The target is a TIR domain-containing protein from Pseudomonadota: MARDIFVSYSQPDRDSAFALVQQLEARGLSAWIAPRDVSPAADWAAEIIDAIAGAKLMLLVFSGNSNDSDQVRREVERAVHKRLRILPFRIEDVLPSKSLEYFLSAQHWMDAFPPPLQPHIDRLCEHLEAVLGEHAAQPPPTEHRASLAAAPMHPPGAVDAVRLRRLETELARCIGPVAGHLVRGAARGGGDLHAIALRLAPEIDGEPERRNFLEACRQIDQGP

The starting binder is a nanobody: EVQLVESGGGLVQPGGSLRLSCAASGRTDNVLYMGWYRQAPGKGRELVAGIIVINDKTGYADSVKGRFTISRDNAKNTLYLQMNSLRPEDTAVYYCAFIAFDYSKRSDDYLKYWGQGTLVTVSS

Backbone model:
């Protein structure tokens, strides 16, 4: 059963997120929140991915905790790739990290401060009712551009050993000697060098290092 | 922070039954999901059954529905899998897995903890 709103939050904010969901649901808004709505018959990570893909909007419970959360960042990145509207709802007066700002800078933000909290929740619910009421009347601008762009119709050939070795060297700078094994595994999945690098990027823990890795891989792909 | 030990595997004839146990130790108050997975020779690891801790909702892979039952005992921090009407296709190493939130890290990733596995062989 698809839910209209995917609620992204950091686990230390769980009480605030669940309280917010209770208010949304009391007004007839359909929300998905982990762990409550994870299907026990499915893989945990796959369930989160599917819930984001099936949502009409992501509600991001934003705080210092979510600002530092790798899980929230991955969820936001997934939502951006699916062209899902993201509504950050700030429950603390903090600015987004540079990495989250990159994904959220064009989004409309709402604040839960100053106290009292209830009027801010009421305005949030009214905004969500309006946005979701408009959803059926506003087709997405061009869904075929993003969803079809990475199709393997451009560079069909296999990535050569020189480029794969250079990729391995860049990955090894981030994660050490296991890089060789991982590169060979990712290469078996097919695709061009960029596709292989995207499959490997999650192995890198730090966001700046991940970005540097992907940029270095772009340089390799453009040739010597 | 969570350590998982499976037991109860063994050799059983087709149509037989086994009950697997997974004893959890360490910090368990942050566990969100408990599940059983299996890996047959030459195949990937697949989900068999799971429980969502907050509401005790259970779910099963289609291949085991009606034959397997997942349950838990909160007082003993133990997860169970009752396996009935066993078939040769159920032969695999069975793993207990917990999903938890790790409060000790600055990032709040969902962490998956695995047991060492227990072998179930269904053969004549």
């Amino acid at each position: 059963m698809a839910r209209d709103i995917f609620v992204s939050y950091s686990q230390p904010d769980r009480d605030s997120a669940f309280a917010l969901v209770q208010q949304l649901e009391a007004r007839g808004l359909s929300a998905w929140i982990a762990p409550r709505d994870v299907s026990p018959a499915a893989d945990w990570a796959a369930e989160i991915i599917d819930a984001i893909a099936g949502a009409k909007l992501m509600l991001l419970v934003f705080s210092g905790n979510s600002n530092d959360s790798d899980q929230v960042r991955r969820e936001v990145e997934r939502a951006v790739h699916k062209r899902l509207r993201i509504l950050p709802f700030r429950i603390e007066d903090v600015l987004p990290s540079k990495s989250l700002e990159y994904f959220l800078s064009a989004q409309h933000w709402m604040d839960a401060f100053p106290p009292p909290l209830q009027p801010h929740i009421d305005r949030l619910c009214e905004h969500l009712e309006a946005v979701l009421g408009e959803h059926a009347a506003q087709p997405p601008p061009t869904e075929h551009r993003a969803s079809l762009a990475a199709a393997p119709m451009h560079p069909p050939g296999a990535v050569d050993a020189v480029r794969l070795r250079r990729l391995e060297t860049e990955l090894a700078r981030c994660i050490g000697p296991v890089a060789g094994h991982l590169v060979r595994g990712a290469a078996r999945g097919g695709g061009d060098l960029h596709a292989i690098a995207l499959r490997l990027a999650p192995e890198i823990d730090g966001e700046p290092e991940r970005r540097n890795f992907l940029e270095a891989c772009r340089q390799i792909d453009q040739g010597p | 922070e969570v350590q998982l030990v499976e037991s109860g595997g063994g050799l059983v004839q087709p149509g037989g039954s086994l009950r697997l146990s997974c004893a959890a130790s360490g910090r368990t108050d942050n566990v969100l999901y408990m599940g059983w997975y299996r890996q047959a020779p030459g195949k990937g690891r697949e989900l068999v059954a799971g429980i969502i801790v907050i509401n005790d909702k259970t779910g099963y892979a289609d291949s085991v529905k009606g034959r397997f039952t997942i349950s838990r005992d909160n007082a003993k921090n133990t997860l169970y899998l009752q396996m009935n009407s066993l078939r040769p296709e159920d032969t695999a190493v069975y793993y207990c897995a917990f999903i938890a939130f790790d409060y000790s890290k600055r990032s709040d990733d969902y962490l998956k903890y695995w047991g060492q596995g227990t072998l179930v062989t269904v053969s004549s």

The site centers on a target loop running from Ala34 to Asp43, with helical Phe18, Trp44 and Ile48 nearby. Beside these lie two more polar patches, Ser10 to Pro12 and Asp68 to Glu75. The nanobody's CDR1 and CDR2 sit mainly against the long loop, while CDR3 reaches Trp44 and the polar patches. Residues are numbered sequentially along each chain, not by an antibody scheme.

All structures here are computer models, and the binding outcomes are predictions drawn from them, not measurements. Each step mutates the incumbent, the best design so far, and is compared with it.

The Phe101→Trp variant is predicted to be a stronger binder than the starting design. Both rings at this CDR3 position pack against the target's Gln11 and Pro12. The partners are unchanged, so the gain may come from the larger indole covering them more fully. This variant becomes the incumbent.

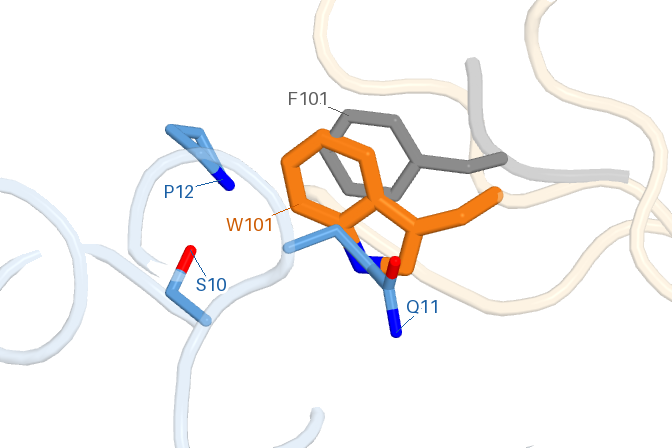
Phe101→Trp beside target Ser10, Gln11 and Pro12, with the old side chain gray, the new one orange and the target's residues blue. The close-ups each come from a single predicted structure, whose polar contacts are dashed; some don't hold up in repeat predictions, and the text doesn't count them.

With Gly50→Glu/Ile99→Thr, the binder is expected to bind far less strongly. In the incumbent, CDR2's Gly50 just grazes the target's Pro40, and CDR3's Ile99 rests on target Trp44. The variant yields no reliable complex, so its contacts cannot be read. A charged side chain may not fit where glycine was, though the paired mutations leave the cause open. Neither is kept.

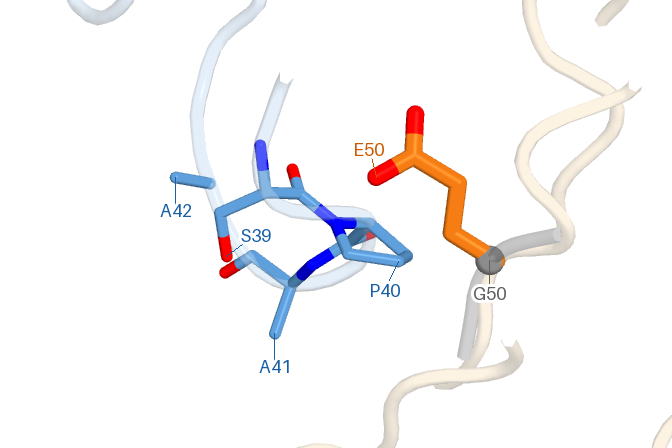
Gly50→Glu, laid onto the earlier design's pose, near target Ser39, Pro40, Ala41 and Ala42.

If Ile54→Met/Tyr110→Gln is introduced, the predicted verdict is severe impairment. In CDR2, Met54 retains isoleucine's packing on target Phe18 and Pro35 and adds Arg36. In CDR3, Tyr110 lies against target Trp44, Ile48 and Gln71, whereas glutamine holds only Trp44. Losing the aromatic ring looks the likelier cause, and the incumbent stands.

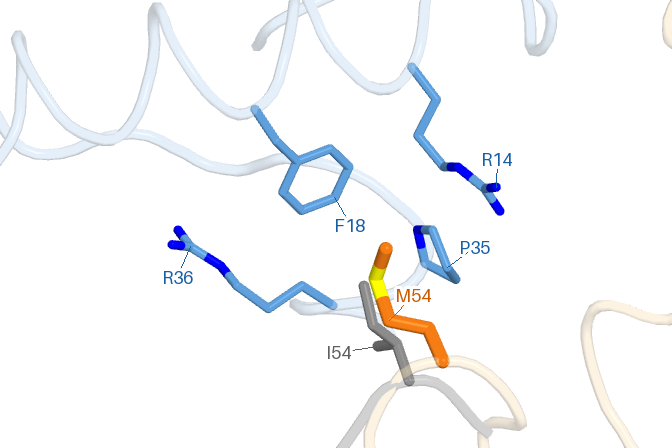
Ile54→Met among target Arg14, Phe18, Pro35 and Arg36.

Adding Trp101→Tyr should make binding about the same. Tyrosine packs on the same target residues, Gln11 and Pro12, although the binder's Asp108 loses a hydrogen bond to target Ser69. Either large aromatic seems to serve here, and Trp101 stays.

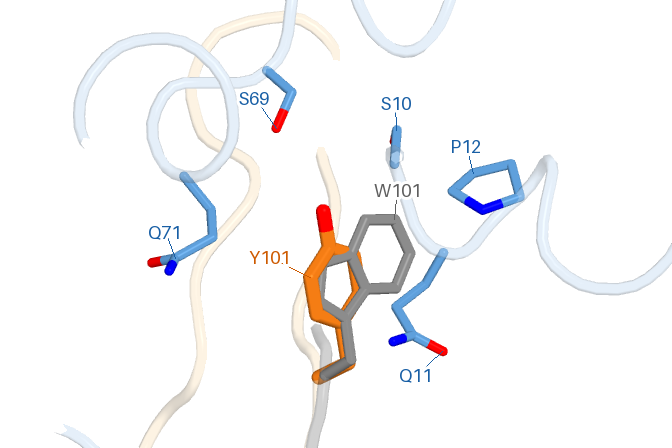
Trp101→Tyr with target Ser10, Gln11, Pro12, Ser69 and Gln71.

Predicted binding after Tyr33→Arg/Lys57→Arg is stronger. In CDR1, Arg33 preserves tyrosine's packing on target Pro40 and Trp44 and its hydrogen bond to the Pro40 backbone, then adds one to the Ala42 backbone. In CDR2, Arg57 packs on Pro40 as lysine did, but also bonds to the backbone of target Arg36 and Val38.

Arginine suits such a loop because its stalk can lie along a proline while its guanidinium group donates to several exposed carbonyls. The credit cannot be divided between the mutations, and both enter the incumbent.

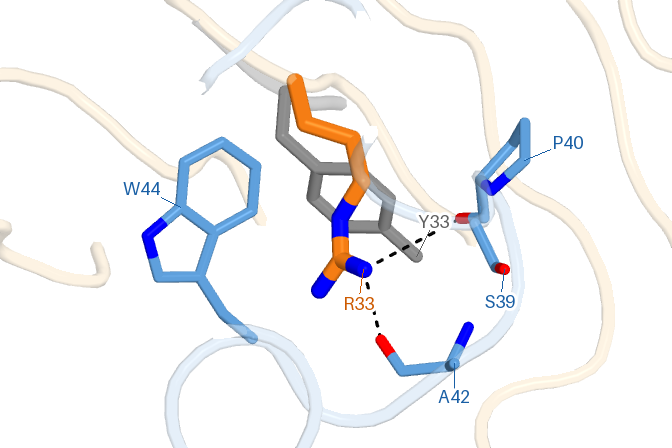
Tyr33→Arg with target Ser39, Pro40, Ala42 and Trp44.

The Ile54→Leu/Asp109→Ser variant is predicted to bind much like the incumbent. Leu54 keeps target Phe18 and Pro35 and also reaches Arg36. CDR3's Asp109 has mixed surroundings, forming a salt bridge with target Arg74 while sitting near the like-charged Asp70. Serine gives up both the attraction and the repulsion, and only brushes target Gln71 and Arg74. The effects may cancel, and the pair is set aside.

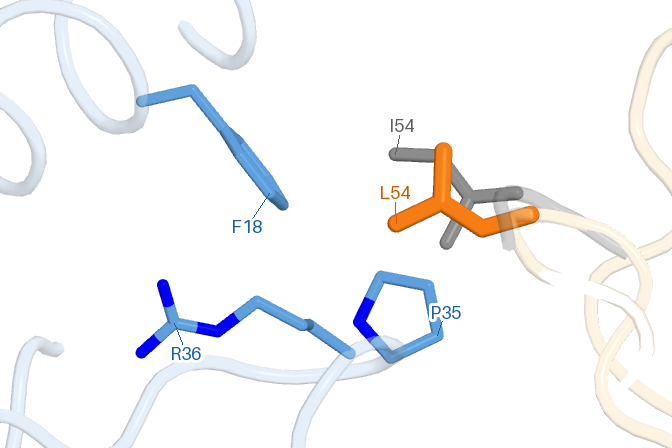
Ile54→Leu against target Phe18, Pro35 and Arg36.

If the binder is edited by Gly50→Arg/Ile51→Met, the models say it will bind much less strongly. Both original CDR2 residues make only glancing contact with target Pro40, and Gly50 also with Ala41. The variant finds no dependable binding position and is dropped. Long side chains of either charge at position 50 have now accompanied this result, which suggests a lack of room.

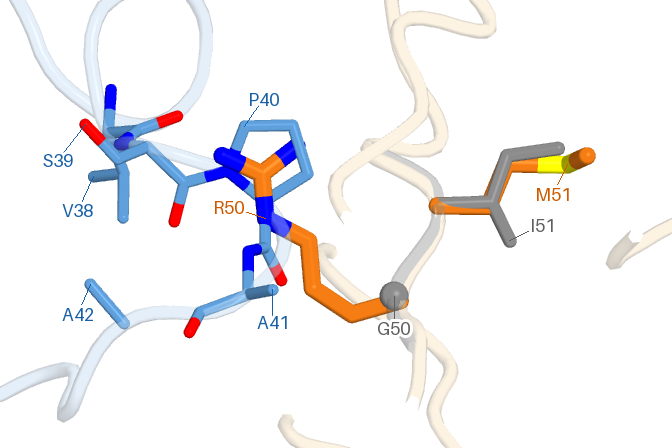
Gly50→Arg/Ile51→Met, laid onto the earlier design's pose, near target Val38 through Ala42.

With Lys105→Gly/Asp109→Ser, the computed verdict is improvement. CDR3 position 105 has no stable target contact as either residue. Ser109 replaces the salt bridge to target Arg74 with a hydrogen bond and removes the charge near target Asp70. Elsewhere, the binder's Ser107 gains hydrogen bonds to the backbone of target Asp68 and Asp70, and its Leu32 now packs on target Gln11.

Ser109 brought no gain when paired with Leu54, so glycine's flexibility may be helping CDR3 settle, although neither mutation is tested alone. Both are carried forward.

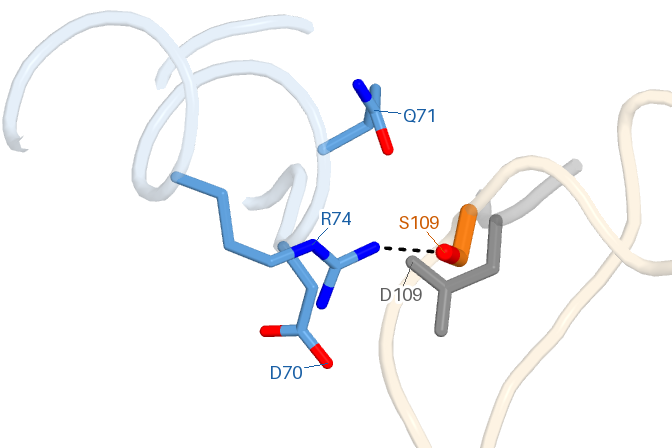
Asp109→Ser beside target Asp70, Gln71 and Arg74.

Adding Ile51→Lys/Ile99→Thr should leave binding roughly unchanged. Lys51 is as marginal to target Pro40 as isoleucine was, and Thr99 still packs on target Trp44. The binder's Asn55 gains a hydrogen bond to the target's Arg36 backbone, while its Leu32 leaves target Gln11 and its Asp108 loses backbone bonds to target Asp70 and Gln71.

The incumbent stays. Because Thr99 and a long residue at 51 are tolerated here, position 50 becomes the more probable source of both earlier failures to dock.

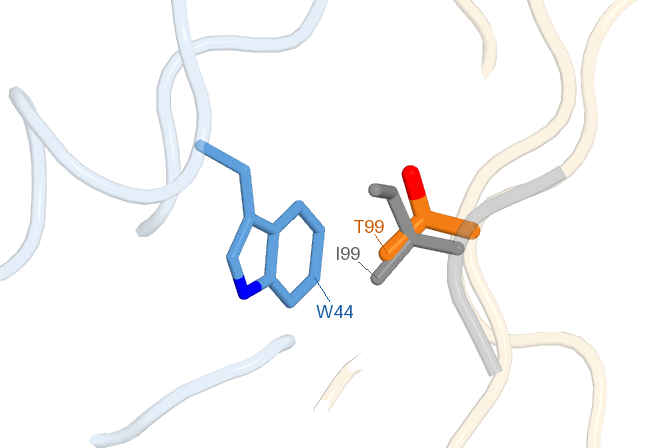
Ile99→Thr against target Trp44.

Modeled binding after Leu111→Val is about the same. Neither side chain at this CDR3 position consistently touches the target, which fits the result. The binder's Tyr103 picks up packing on target Pro12 while its Ser109 loses the bond to target Arg74. Leu111 is retained.

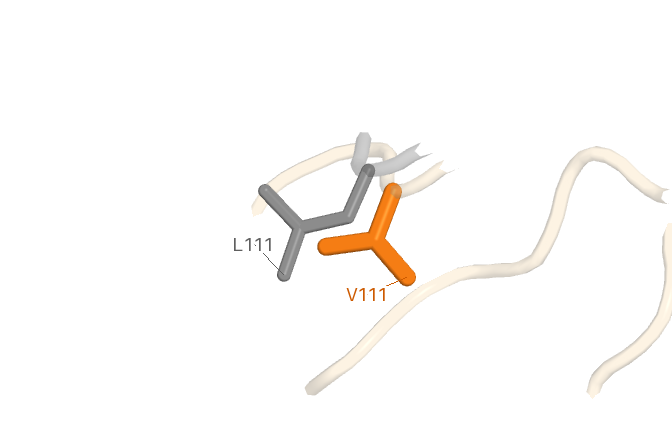
Leu111→Val, with no target residue close enough to be drawn.

The Tyr110→Gln variant is predicted to be a far weaker binder than the incumbent. Glutamine packs on and hydrogen-bonds to target Trp44, but loses Ile48 and Gln71. The binder's Ser107 also loses its bonds to target Asp68 and Asp70, although its Tyr103 gains contact with target Pro12.

This isolates a mutation seen earlier alongside Met54 and shows that it is damaging by itself. The tyrosine ring probably both fills a partly hydrophobic patch and steadies CDR3, and a new hydrogen bond does not make up for it. Tyr110 stays.

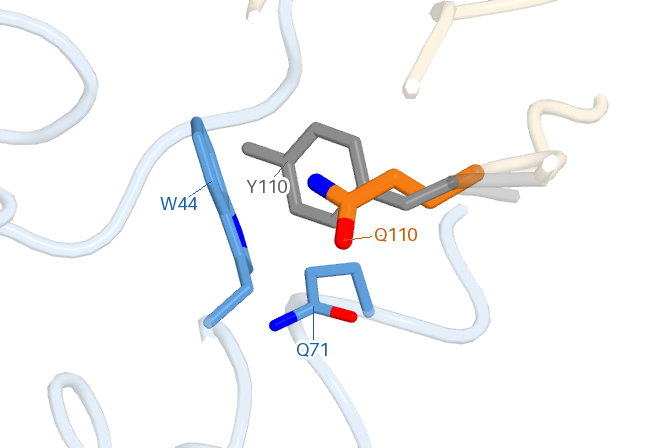
Tyr110→Gln, with the old binder laid onto the new pose, near target Trp44 and Gln71.

With Arg33→Tyr/Trp101→Phe, the binder is expected to bind far less strongly. Both mutations restore starting residues. Tyr33 keeps its contacts with target Pro40 and Trp44 but lacks the bond to the Ala42 backbone, and Phe101 touches target Gln11 but not Pro12. The binder's Ser107 also loses its bonds to the target backbone, and its Leu32 loses target Gln11.

A new salt bridge from binder Lys112 to target Asp43 and packing of binder Ile52 on target Val38 do not compensate. The result supports keeping Arg33 and Trp101, without separating their contributions.

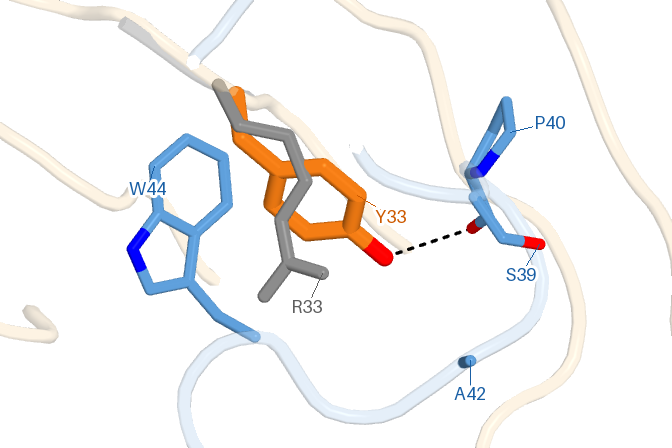
Arg33→Tyr with target Ser39, Pro40, Ala42 and Trp44.

If Gly59→Met/Ser107→Asn is introduced, the predicted verdict is a large impairment. CDR2's Gly59 skims target Pro40 and Ala41, while CDR3's Ser107 packs on target Asp70 and bonds to its side chain and to the backbone of Asp68 and Asp70. No trustworthy complex emerges for the variant. Either larger residue could crowd a close approach, and neither is adopted.

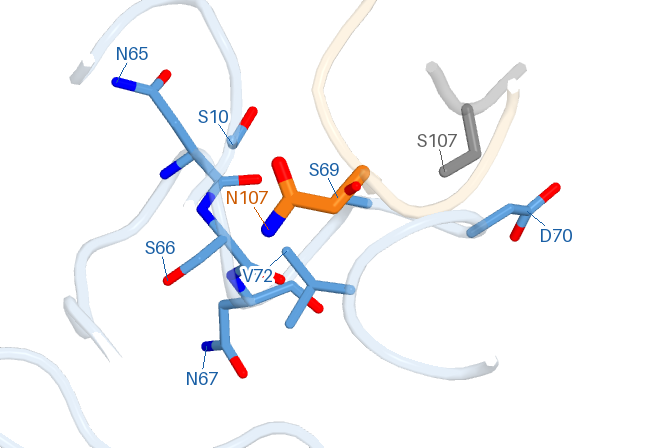
Ser107→Asn, laid onto the earlier design's pose, near target residues including Asn65, Ser69 and Asp70.

Adding Tyr110→Asn should make binding weaker. Asparagine scarcely reaches target Trp44 and Gln71 and misses Ile48. The binder's Ser107 stops packing on target Asp70 and its Ser109 loses the bond to target Arg74, while its Tyr103 and Asp108 gain contacts with target Pro12 and Gln11, respectively. Again an amide seems unable to replace the ring, though the contacts do not explain why asparagine costs less than glutamine. The incumbent is unchanged.

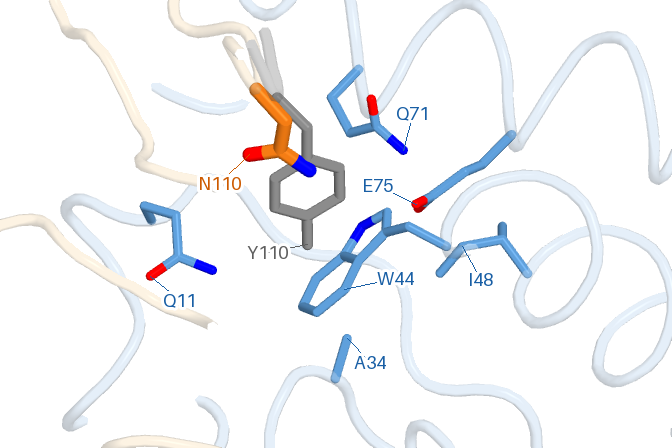
Tyr110→Asn with target Gln11, Ala34, Trp44, Ile48, Gln71 and Glu75.

Predicted binding after Asp108→Tyr/Ser109→Ala is weaker. CDR3's Asp108 hydrogen-bonds to target Ser10 and Ser69, and its backbone pairs with that of target Asp70 and Gln71. Tyrosine packs on target Pro12, Asn65 and Ser69, but bonds only through its backbone, to Ser69 and Gln71. Ala109 has no hydroxyl for target Arg74, and the binder's Ser107 loses its bonds to the target backbone. Extra packing appears a poor trade for this polar network, so the pair is dropped.

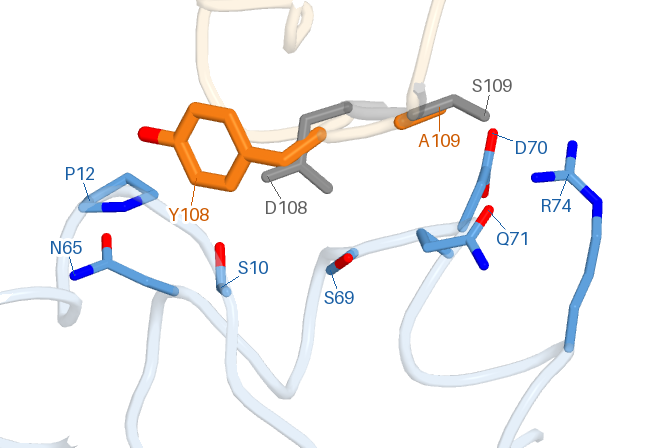
Asp108→Tyr/Ser109→Ala with target Ser10, Pro12, Asn65, Ser69, Asp70, Gln71 and Arg74.

The best design overall carries Tyr33→Arg/Lys57→Arg/Phe101→Trp/Lys105→Gly/Asp109→Ser. It has a confidently modeled interface and is predicted to bind far better than the starting nanobody.

Its sequence is: EVQLVESGGGLVQPGGSLRLSCAASGRTDNVLRMGWYRQAPGKGRELVAGIIVINDRTGYADSVKGRFTISRDNAKNTLYLQMNSLRPEDTAVYYCAFIAWDYSGRSDSYLKYWGQGTLVTVSS

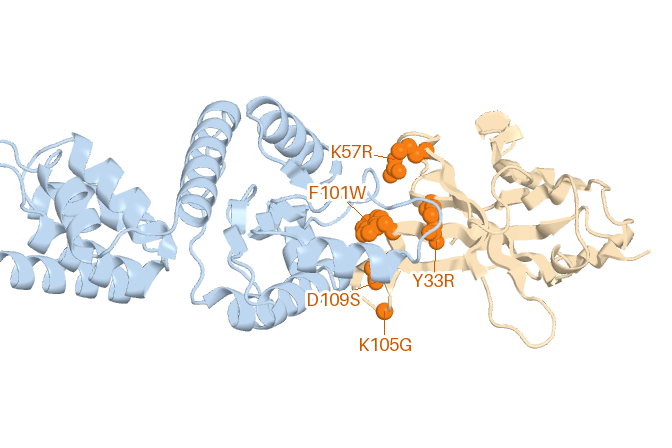
The whole final complex, with the target pale blue, the binder pale orange and side chains that differ from the start as orange spheres.

Against this target, the predictions favor aromatic packing at two binder positions: tyrosine at 110 across target Trp44, Ile48 and Gln71, and tryptophan or tyrosine at 101 over target Gln11 and Pro12. They favor arginines at binder positions 33 and 57, bonding to the backbone around target Pro40. Along target Asp68 to Arg74, they favor the binder's compact polar run of Ser107, Asp108 and Ser109, together with Gly105. Hydrophobic binder residues at 32, 47, 52 and 54 complete the packing on the long loop, while positions 51, 99 and 111 seem to tolerate the changes tried alongside a small glycine at 50.

The clearest thing to avoid is an amide in place of Tyr110. The predictions also argue against long side chains at binder position 50 and, less certainly because those mutations came in pairs, against enlarging Gly59 or Ser107 or trading the hydrogen bonds at 108 and 109 for packing.